User: The target is a polymerase nucleotidyl transferase domain-containing protein from Hyphomicrobiales: MTMRPSEALEMHRETIREILSRYPVSNPRVFGSVARGEDTEESDLDILVTPQPSLDYFELFRAQNEVGAAIGHSVDLRLDGEFSPRVLRRIQRDFTAL
The starting binder is a nanobody, with both chains numbered sequentially from their first residue: QVQLVESGGGLVQAGGSLRLSCAASGITVSDNIMAWYRQDPGKQRALVARIDVSGTTEYDDSVKGRFTISRDNAKNTVHLQMNSLKPEDTAVYYCNAAVMSEKKPYWGQGTQVTVSS

Modelled complex:
């Protein structure tokens, strides 16, 4: 049985928070198709985080994979610093807190 | 294909300065999070300095006030200005790009910095 990532998010929200709390990131927010209510079963779960100075990029990818395994969907863990201010403002319209 | 090439390392007396350069190809340095890491023998790489797409910088506490990360967008190059060098700054320094469109970090080959007392 295949769920949409929006449904997996609702089921696993607390687990996602717990996983991310073990990594040097903060302020997780959902954006993209899940946040807009437009996701399909093949959609990623897009999560934006703020990196703490200690964050190793291997840790970022490990956190992404761990969340993905917990919810059974592809997760796209992004950093707020990777976007221009213009793009960040655009995606902020969709944000749903985790 | 992404390539990062470091230069500027070497041997310097304590209190001296070095300027590391990282020439990038296959990516645009202003579009990516760019960083310098260091590696001590037998340890994992540790962040030294990072500059994000907006130009916001972050530094390890041990180098704040002494090191400055910057970009030269015209030359597609990232720099690390290292002032007031100490023997404990001795390490291999790596340029890093977090290419988020590929979900893949890229690394240069590393450049040795050796600070003698």
């Amino acid at each position: 049985m295949t769920m949409r990532p929006s449904e997996a998010l609702e089921m696993h929200r607390e687990t996602i928070r717990e996983i991310l709390s073990r990594y040097p990131v903060s302020n997780p927010r959902v954006f993209g198709s899940v946040a807009r209510g437009e996701d399909t079963e093949e959609s990623d779960l897009d999560i934006l985080v703020t990196p703490q100075p200690s964050l190793d990029y291997f840790e970022l990818f490990r956190a992404q994979n761990e969340v993905g395994a917990a919810i059974g969907h592809s997760v796209d863990l992004r950093l707020d610093g990777e976007f221009s201010p213009r793009v960040l403002r655009r995606i902020q319209r969709d944000f749903t807190a985790l | 294909q992404v390539q990062l090439v470091e230069s500027g390392g070497g041997l310097v007396q304590a209190g001296g300065s070095l300027r590391l350069s990282c020439a990038a190809s296959g990516i645009t340095v202003s579009d990516n999070i760019m960083a310098w890491y260091r590696q001590d023998p037998g340890k994992q790489r540790a962040l030294v300095a990072r500059i994000d797409v907006s130009g916001t910088t972050e530094y390890d506490d041990s180098v704040k006030g002494r090191f400055t990360i910057s970009r030269d967008n015209a030359k597609n190059t990232v720099h690390l200005q290292m002032n007031s060098l100490k023997p404990e700054d001795t390490a291999v320094y790596y340029c890093n790009a977090a290419v988020m469109s590929e979900k893949k970090p890229y690394w240069g080959q590393g450049t040795q910095v050796t600070v003698s007392s």
Everything here, structures and binding outcomes alike, is computed from modelled complexes of the two proteins; none of it is measured. First change: P105->L, in the binder's CDR3 loop. Does it confer improved recognition of the target?

Advisor: Yes, recognition is predicted to improve, by a large margin. The starting design has no reliable modelled placement on the target, so what P105 did there can't be said. With L105 a credible complex appears, and the leucine rests against the target's Y57, F58 and F61. A greasy, flexible side chain plausibly suits that aromatic cluster. L105 is carried forward into the parent.

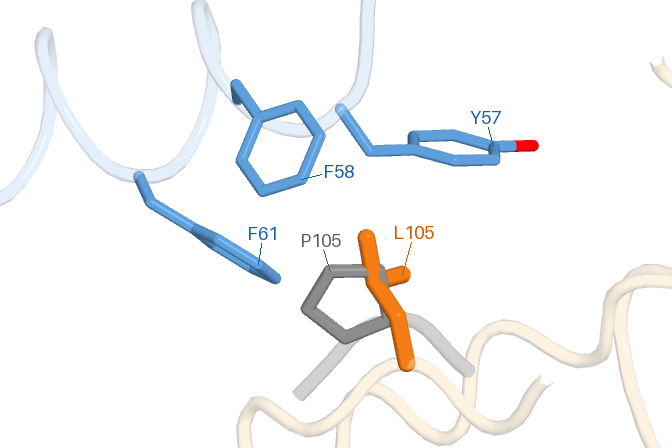
Close-up of P105->L, with the old side chain gray, the new one orange and the target's Y57, F58 and F61 blue. In every panel, a dashed line is a polar contact in that particular model; the discussion ignores those that don't recur across predictions.

User: Next, M100->R, also in CDR3. Can this variant out-bind the parent?

Advisor: No, it is predicted to fall far short. In the parent, M100 lies against the target's L60, F61 and E82. With R100 the model no longer settles on a trustworthy pose, so no new contacts can be read. A likely reason is that a charged side chain is a poor replacement for methionine beside L60 and F61, even with the acidic E82 close by. The parent keeps M100.

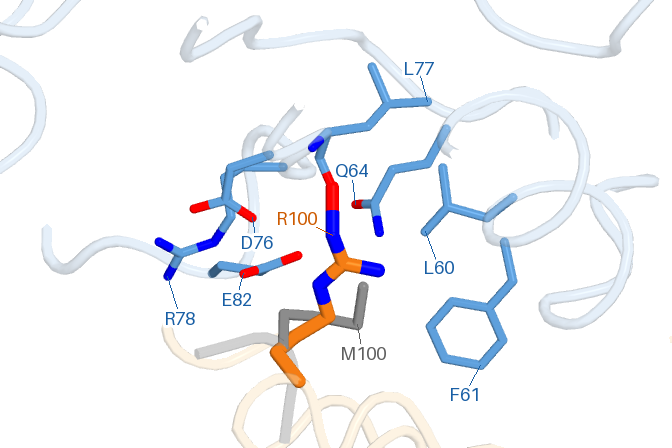
Close-up of M100->R with the target's L60, F61, Q64, D76, L77, R78 and E82.

User: Say we engineer M100->N instead, polar but uncharged. Gain, loss, or no real change in binding?

Advisor: Loss, and a large one by prediction. Again the dependable pose disappears, and with it methionine's contacts with the target's L60, F61 and E82. Asparagine is shorter and polar, so it probably can't supply the greasy surface that M100 offers. Since R100 fares badly too, charge alone isn't the problem; polarity is the shared feature. M100 stays.

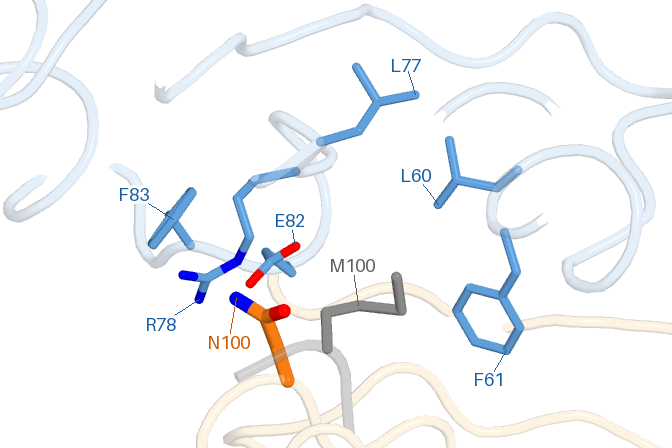
M100->N, the variant laid onto the parent's pose, with the target's L60, F61, L77, R78, E82 and F83.

User: Now CDR2. Does R50->E, a reversal of charge, confer improved recognition of the target?

Advisor: No, recognition is predicted to worsen greatly. The parent's R50 hydrogen-bonds to the backbone of the target's L55 and to Y57, and also lies against Y57's ring. With E50 there is no dependable pose. Glutamate is shorter and negatively charged, so it presumably can't replace an arginine that hydrogen-bonds to a backbone and covers a ring at once. R50 stays.

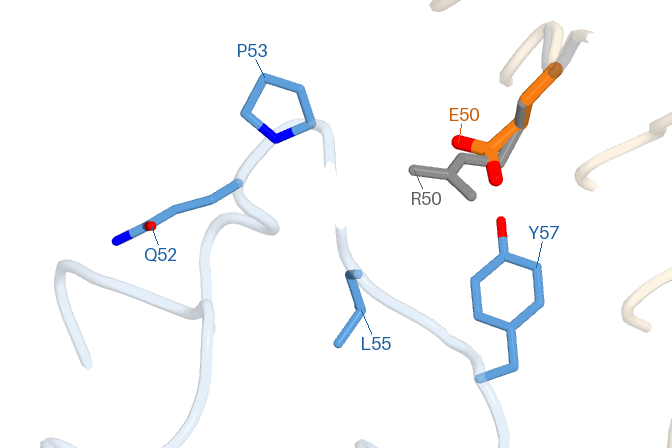
R50->E, the variant laid onto the parent's pose, with the target's Q52, P53, L55 and Y57.

User: Two changes together: D52->E in CDR2 and L105->F in CDR3. Can the double variant out-bind the parent?

Advisor: No, it is predicted to fall short, though less drastically than the last three. E52 still sits against the target's G81, as D52 did, and F105 still covers Y57, F58 and F61. What goes missing is R50's hydrogen bond to the backbone of L55. That loss may contribute, but this variant can't say which change is responsible. Neither is kept.

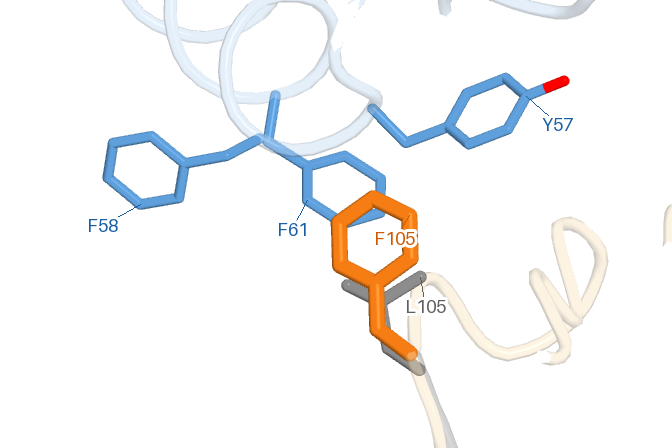
Close-up of L105->F from the double variant, with the target's Y57, F58 and F61.

User: Say we engineer S54->R, in CDR2. Gain, loss, or no real change in binding?

Advisor: Gain, a plain one by prediction. In the parent, S54 only grazes the target's G81. R54 reaches further, forming a salt bridge with D80 and lying against P85. Here the longer, positively charged side chain probably turns a nearly idle position into a working one. The parent now carries R54 along with L105.

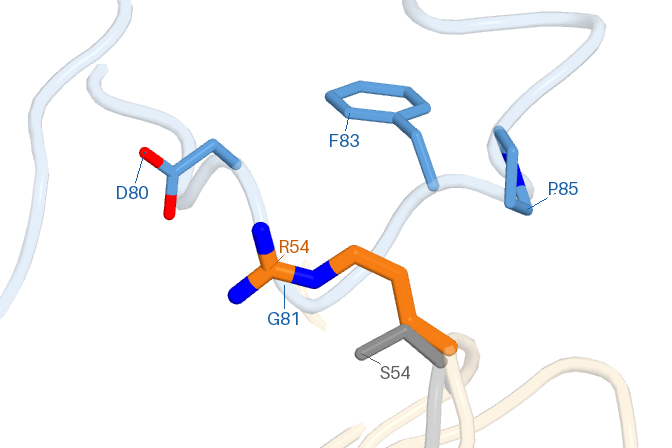
Close-up of S54->R with the target's D80, G81, F83 and P85.

User: Does S101->T, a small enlargement in CDR3, confer improved recognition of the target?

Advisor: No, recognition is predicted to worsen, plainly but not drastically. S101 has only marginal contact with the target's R78 and E82; T101 keeps the slight touch on R78 and loses the one on E82. That is too little to account for the result, and the contacts offer no better explanation. S101 stays.

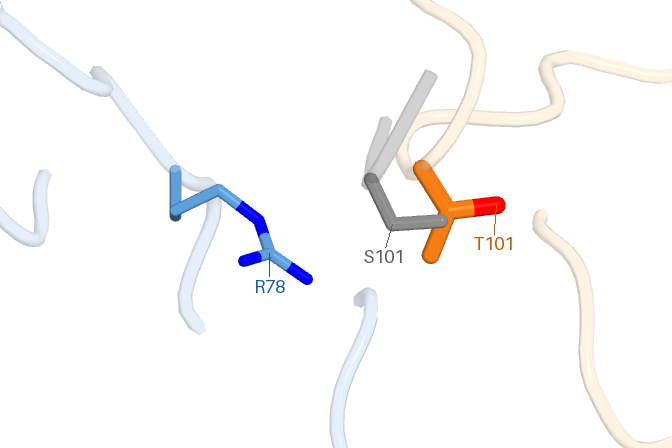
Close-up of S101->T with the target's R78.

User: L105->F again, this time alone and on the parent with R54. Can it out-bind the parent?

Advisor: No, it is predicted to fall short, by a plain margin. F105 touches the same three target residues as L105: Y57, F58 and F61. Elsewhere, R50 gains contact with Y57, while M100 loses its contact with F61. The larger, stiffer ring may fit less comfortably and disturb its neighbour M100, though that is only an inference. Without D52->E, the phenylalanine still does worse than leucine. L105 stays.

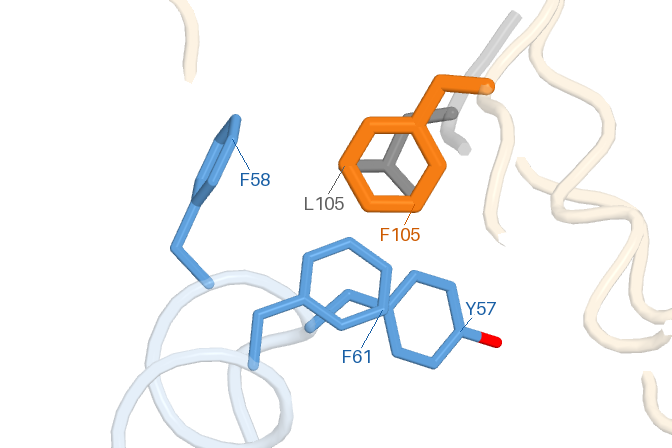
Close-up of L105->F made alone, with the target's Y57, F58 and F61.

User: Say we engineer K103->F in CDR3, trading a charge for an aromatic ring. Gain, loss, or no real change in binding?

Advisor: Loss, a large one by prediction. The parent's K103 is busy: a salt bridge with the target's D76, hydrogen bonds to Q64 and to the backbone of L77, and contact with F61, despite the like charge of nearby R78. F103 leaves no reliable pose. Phenylalanine can form neither the salt bridge nor the side-chain hydrogen bonds, which probably matters more than its extra greasy surface. K103 stays.

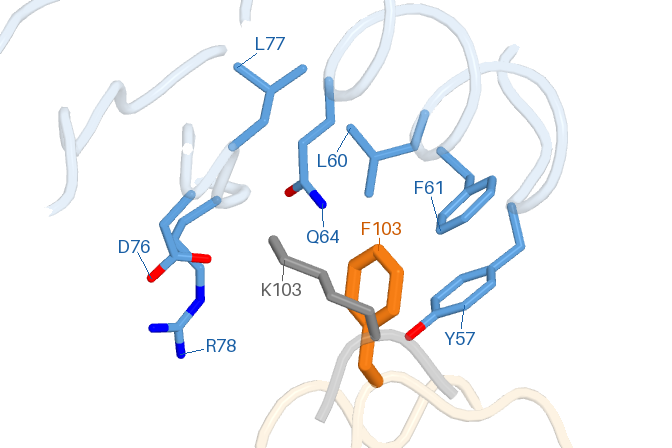
Close-up of K103->F with the target's Y57, L60, F61, Q64, D76, L77 and R78.

User: Another pair, both in CDR3: A98->P with M100->L. Does it confer improved recognition of the target?

Advisor: Yes, recognition is predicted to improve by a large margin. P98 still rests on the target's Y57, as A98 did. L100 keeps M100's contacts with L60, F61 and E82 and adds R78 and L79. Around them, I33 now meets Y57, and Y37 both touches and hydrogen-bonds to D56. There are costs: R54 gives up its salt bridge with D80, and K103 its contacts with F61 and Q64. The wider greasy contact at 100 may help, but the pair was modelled together, so neither change can claim the gain. Both join the parent.

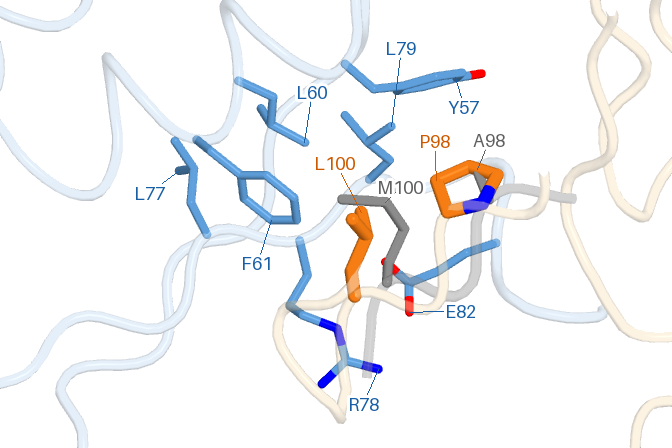
Close-up of M100->L and A98->P with the target's Y57, L60, F61, L77, R78, L79 and E82.

User: In CDR1, D31->T removes a negative charge. Can this variant out-bind the parent?

Advisor: No, it is predicted to fall far short, with no trustworthy pose. That is hard to explain: D31 just grazes the target's E82, another acid, so this contact looks like no great asset. Whatever the aspartate contributes, the listed contacts don't show it. D31 stays.

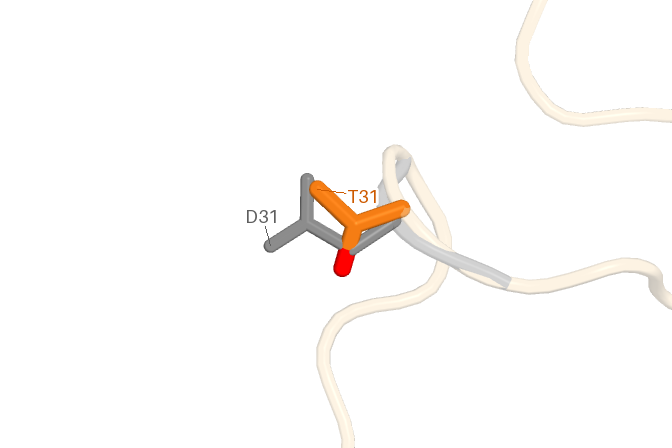
D31->T, the variant laid onto the parent's pose, with no target residue close enough to be drawn.

User: Say we engineer L105->V, greasy but smaller. Gain, loss, or no real change in binding?

Advisor: Loss, again a large one by prediction. L105 now lies against the target's F58 and F61; V105 touches Y57 and F61 but not F58. R54 regains its salt bridge with D80, yet I33 loses Y57, and Y37 loses both its contact and its hydrogen bond with D56. Valine is probably too short to fill leucine's place. L105 stays.

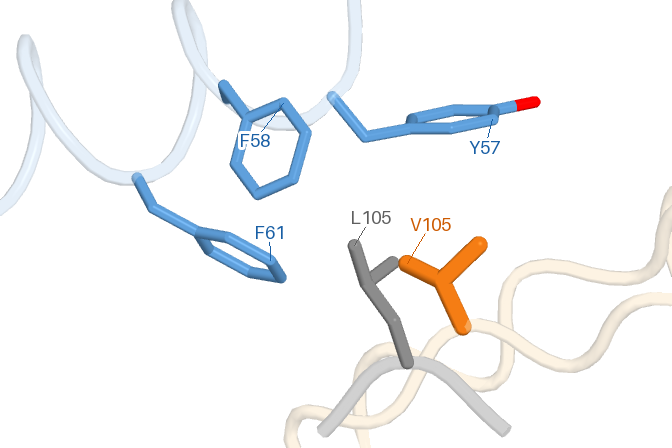
Close-up of L105->V with the target's Y57, F58 and F61.

User: Does R50->G, which removes the side chain altogether, confer improved recognition of the target?

Advisor: No, recognition is predicted to worsen greatly. In the current parent, R50 hydrogen-bonds to the backbone of the target's Q52, P53 and L55 and lies against Y57. Glycine has no side chain to do any of this, which likely explains why the reliable pose is lost. R50 stays.

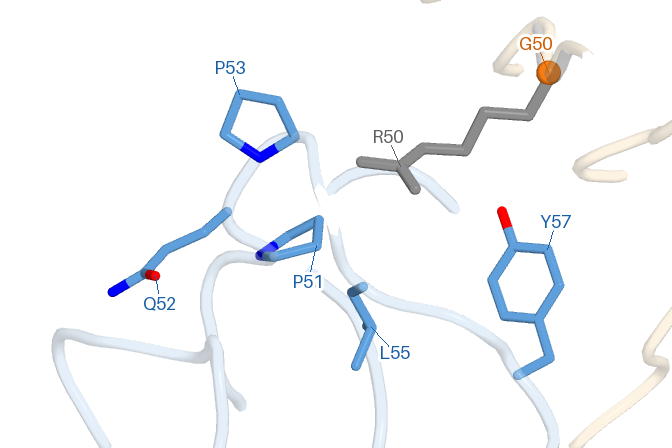
R50->G, the variant laid onto the parent's pose, with the target's P51, Q52, P53, L55 and Y57.

User: And R54->G, also in CDR2: can it out-bind the parent?

Advisor: No, it is predicted to fall short, by a plain margin. R54 lies against the target's P85; G54 manages only a glancing touch on P85 and G81. R50 picks up contact with P53, which evidently doesn't compensate. The lost reach of the arginine side chain is the likely cause. R54 stays.

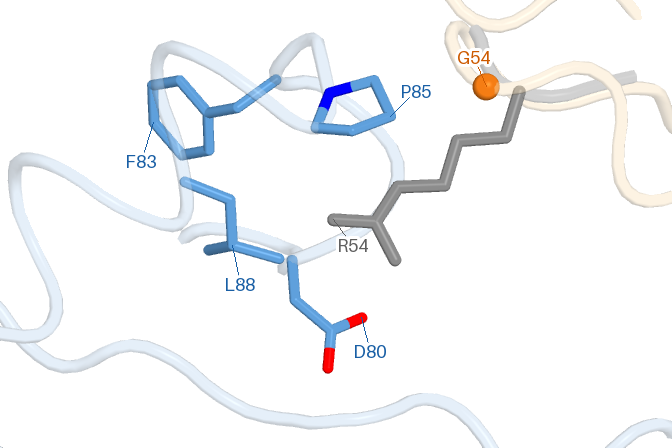
Close-up of R54->G with the target's D80, F83, P85 and L88.

User: Say we engineer P98->I in CDR3. Gain, loss, or no real change in binding?

Advisor: Loss, a large one by prediction. At position 98 itself nothing seems missing: I98 keeps P98's contact with the target's Y57 and adds F61. R54 also regains its salt bridge with D80. The damage shows at Y37, which loses its contact and hydrogen bond with D56 and its hydrogen bond to the backbone of Y57. Perhaps the bulkier, differently shaped isoleucine shifts the fit nearby. P98 stays.

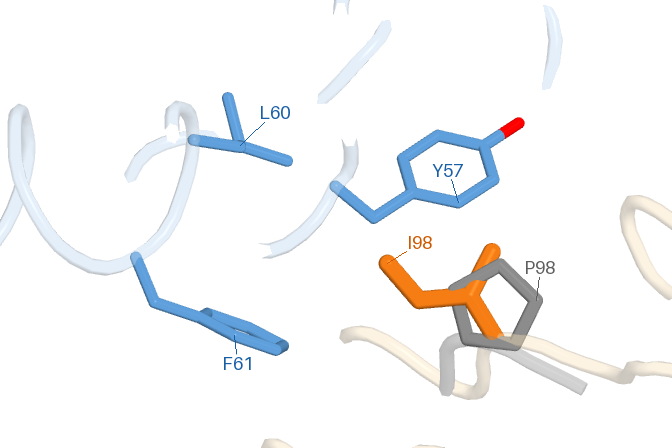
Close-up of P98->I with the target's Y57, L60 and F61.

User: Does K103->R, which keeps the positive charge, confer improved recognition of the target?

Advisor: No; recognition is predicted to be about the same. K103 now hydrogen-bonds to the backbone of the target's V75. R103 keeps that bond and adds a salt bridge with D44 and a hydrogen bond to S74. The extra contacts bring no predicted advantage, and nothing in them says why. The parent keeps K103.

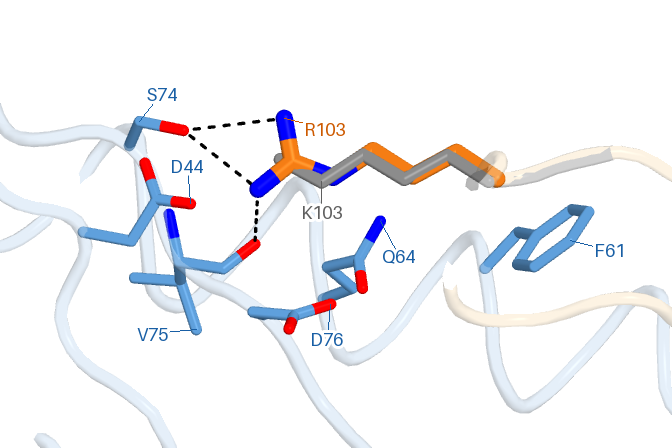
Close-up of K103->R with the target's D44, F61, Q64, S74, V75 and D76.

User: One more pair: R50->Q in CDR2 with K103->I in CDR3. Can it out-bind the parent?

Advisor: No, it is predicted to fall far short, with no dependable pose. At stake are R50's hydrogen bonds to the backbone of the target's Q52, P53 and L55, its contact with Y57, and K103's bond to the backbone of V75. Glutamine is shorter and uncharged; isoleucine can't make a side-chain hydrogen bond. Either could do harm, and the pair doesn't separate them. Both originals stay.

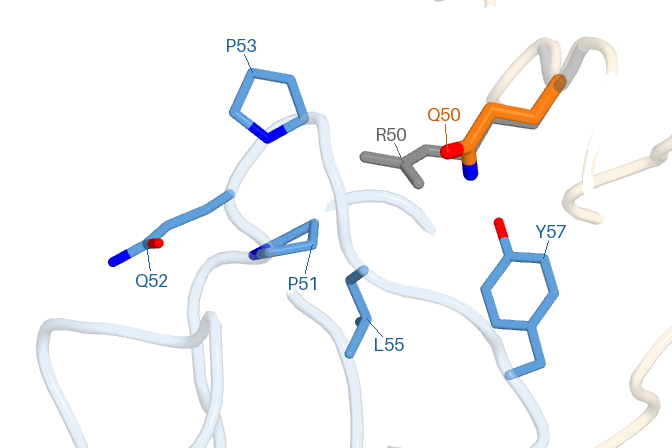
R50->Q from the double variant, laid onto the parent's pose, with the target's P51, Q52, P53, L55 and Y57.

User: Which design is best overall?

Advisor: The parent as it now stands, with S54->R, A98->P, M100->L and P105->L. It is predicted to bind far better than the starting design: QVQLVESGGGLVQAGGSLRLSCAASGITVSDNIMAWYRQDPGKQRALVARIDVRGTTEYDDSVKGRFTISRDNAKNTVHLQMNSLKPEDTAVYYCNAPVLSEKKLYWGQGTQVTVSS

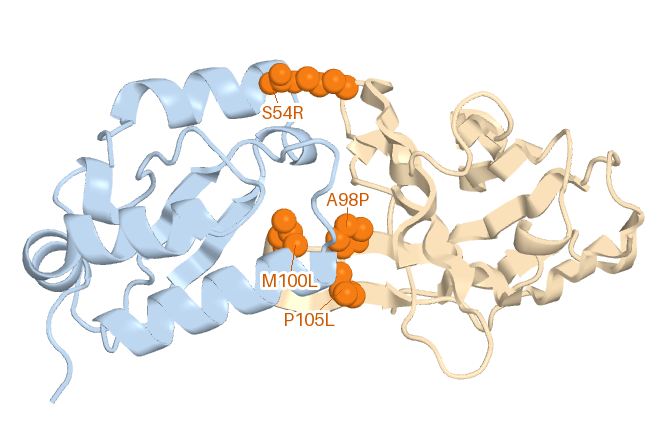
The whole final complex, target pale blue and binder pale orange, with the side chains that differ from the start as orange spheres.

User: So what does this target want from a binder?

Advisor: The predictions favor a greasy CDR3 set against the target's aromatic patch, flanked by well-placed positive charges. Position 105 wants leucine: phenylalanine and valine both do worse. Position 100 wants a greasy side chain, not arginine or asparagine; leucine looks good there, but arrived together with P98. At 98, proline is favored over isoleucine, while its edge over alanine was never isolated.

Position 50 wants arginine, for the backbone around Q52 to L55 and the ring of Y57. Glutamate and glycine each fail alone, and glutamine fails alongside K103->I. Position 54 also favors arginine, over serine and glycine, for its reach towards P85 and sometimes D80. Position 103 accepts lysine or arginine; phenylalanine is a poor choice, and isoleucine is suspect but untested alone.

Keep D31 and S101 too, although the contacts don't explain why their replacements do worse. D52->E remains unjudged, since it was modelled only with L105->F. I33, Y37 and V53 also touch the target in the final model, but no change was tried at them, so their importance is an expectation. Above all, avoid putting polar groups against L60 and F61, and don't count contacts as proof: F105, I98 and R103 all keep or add them locally without any predicted gain.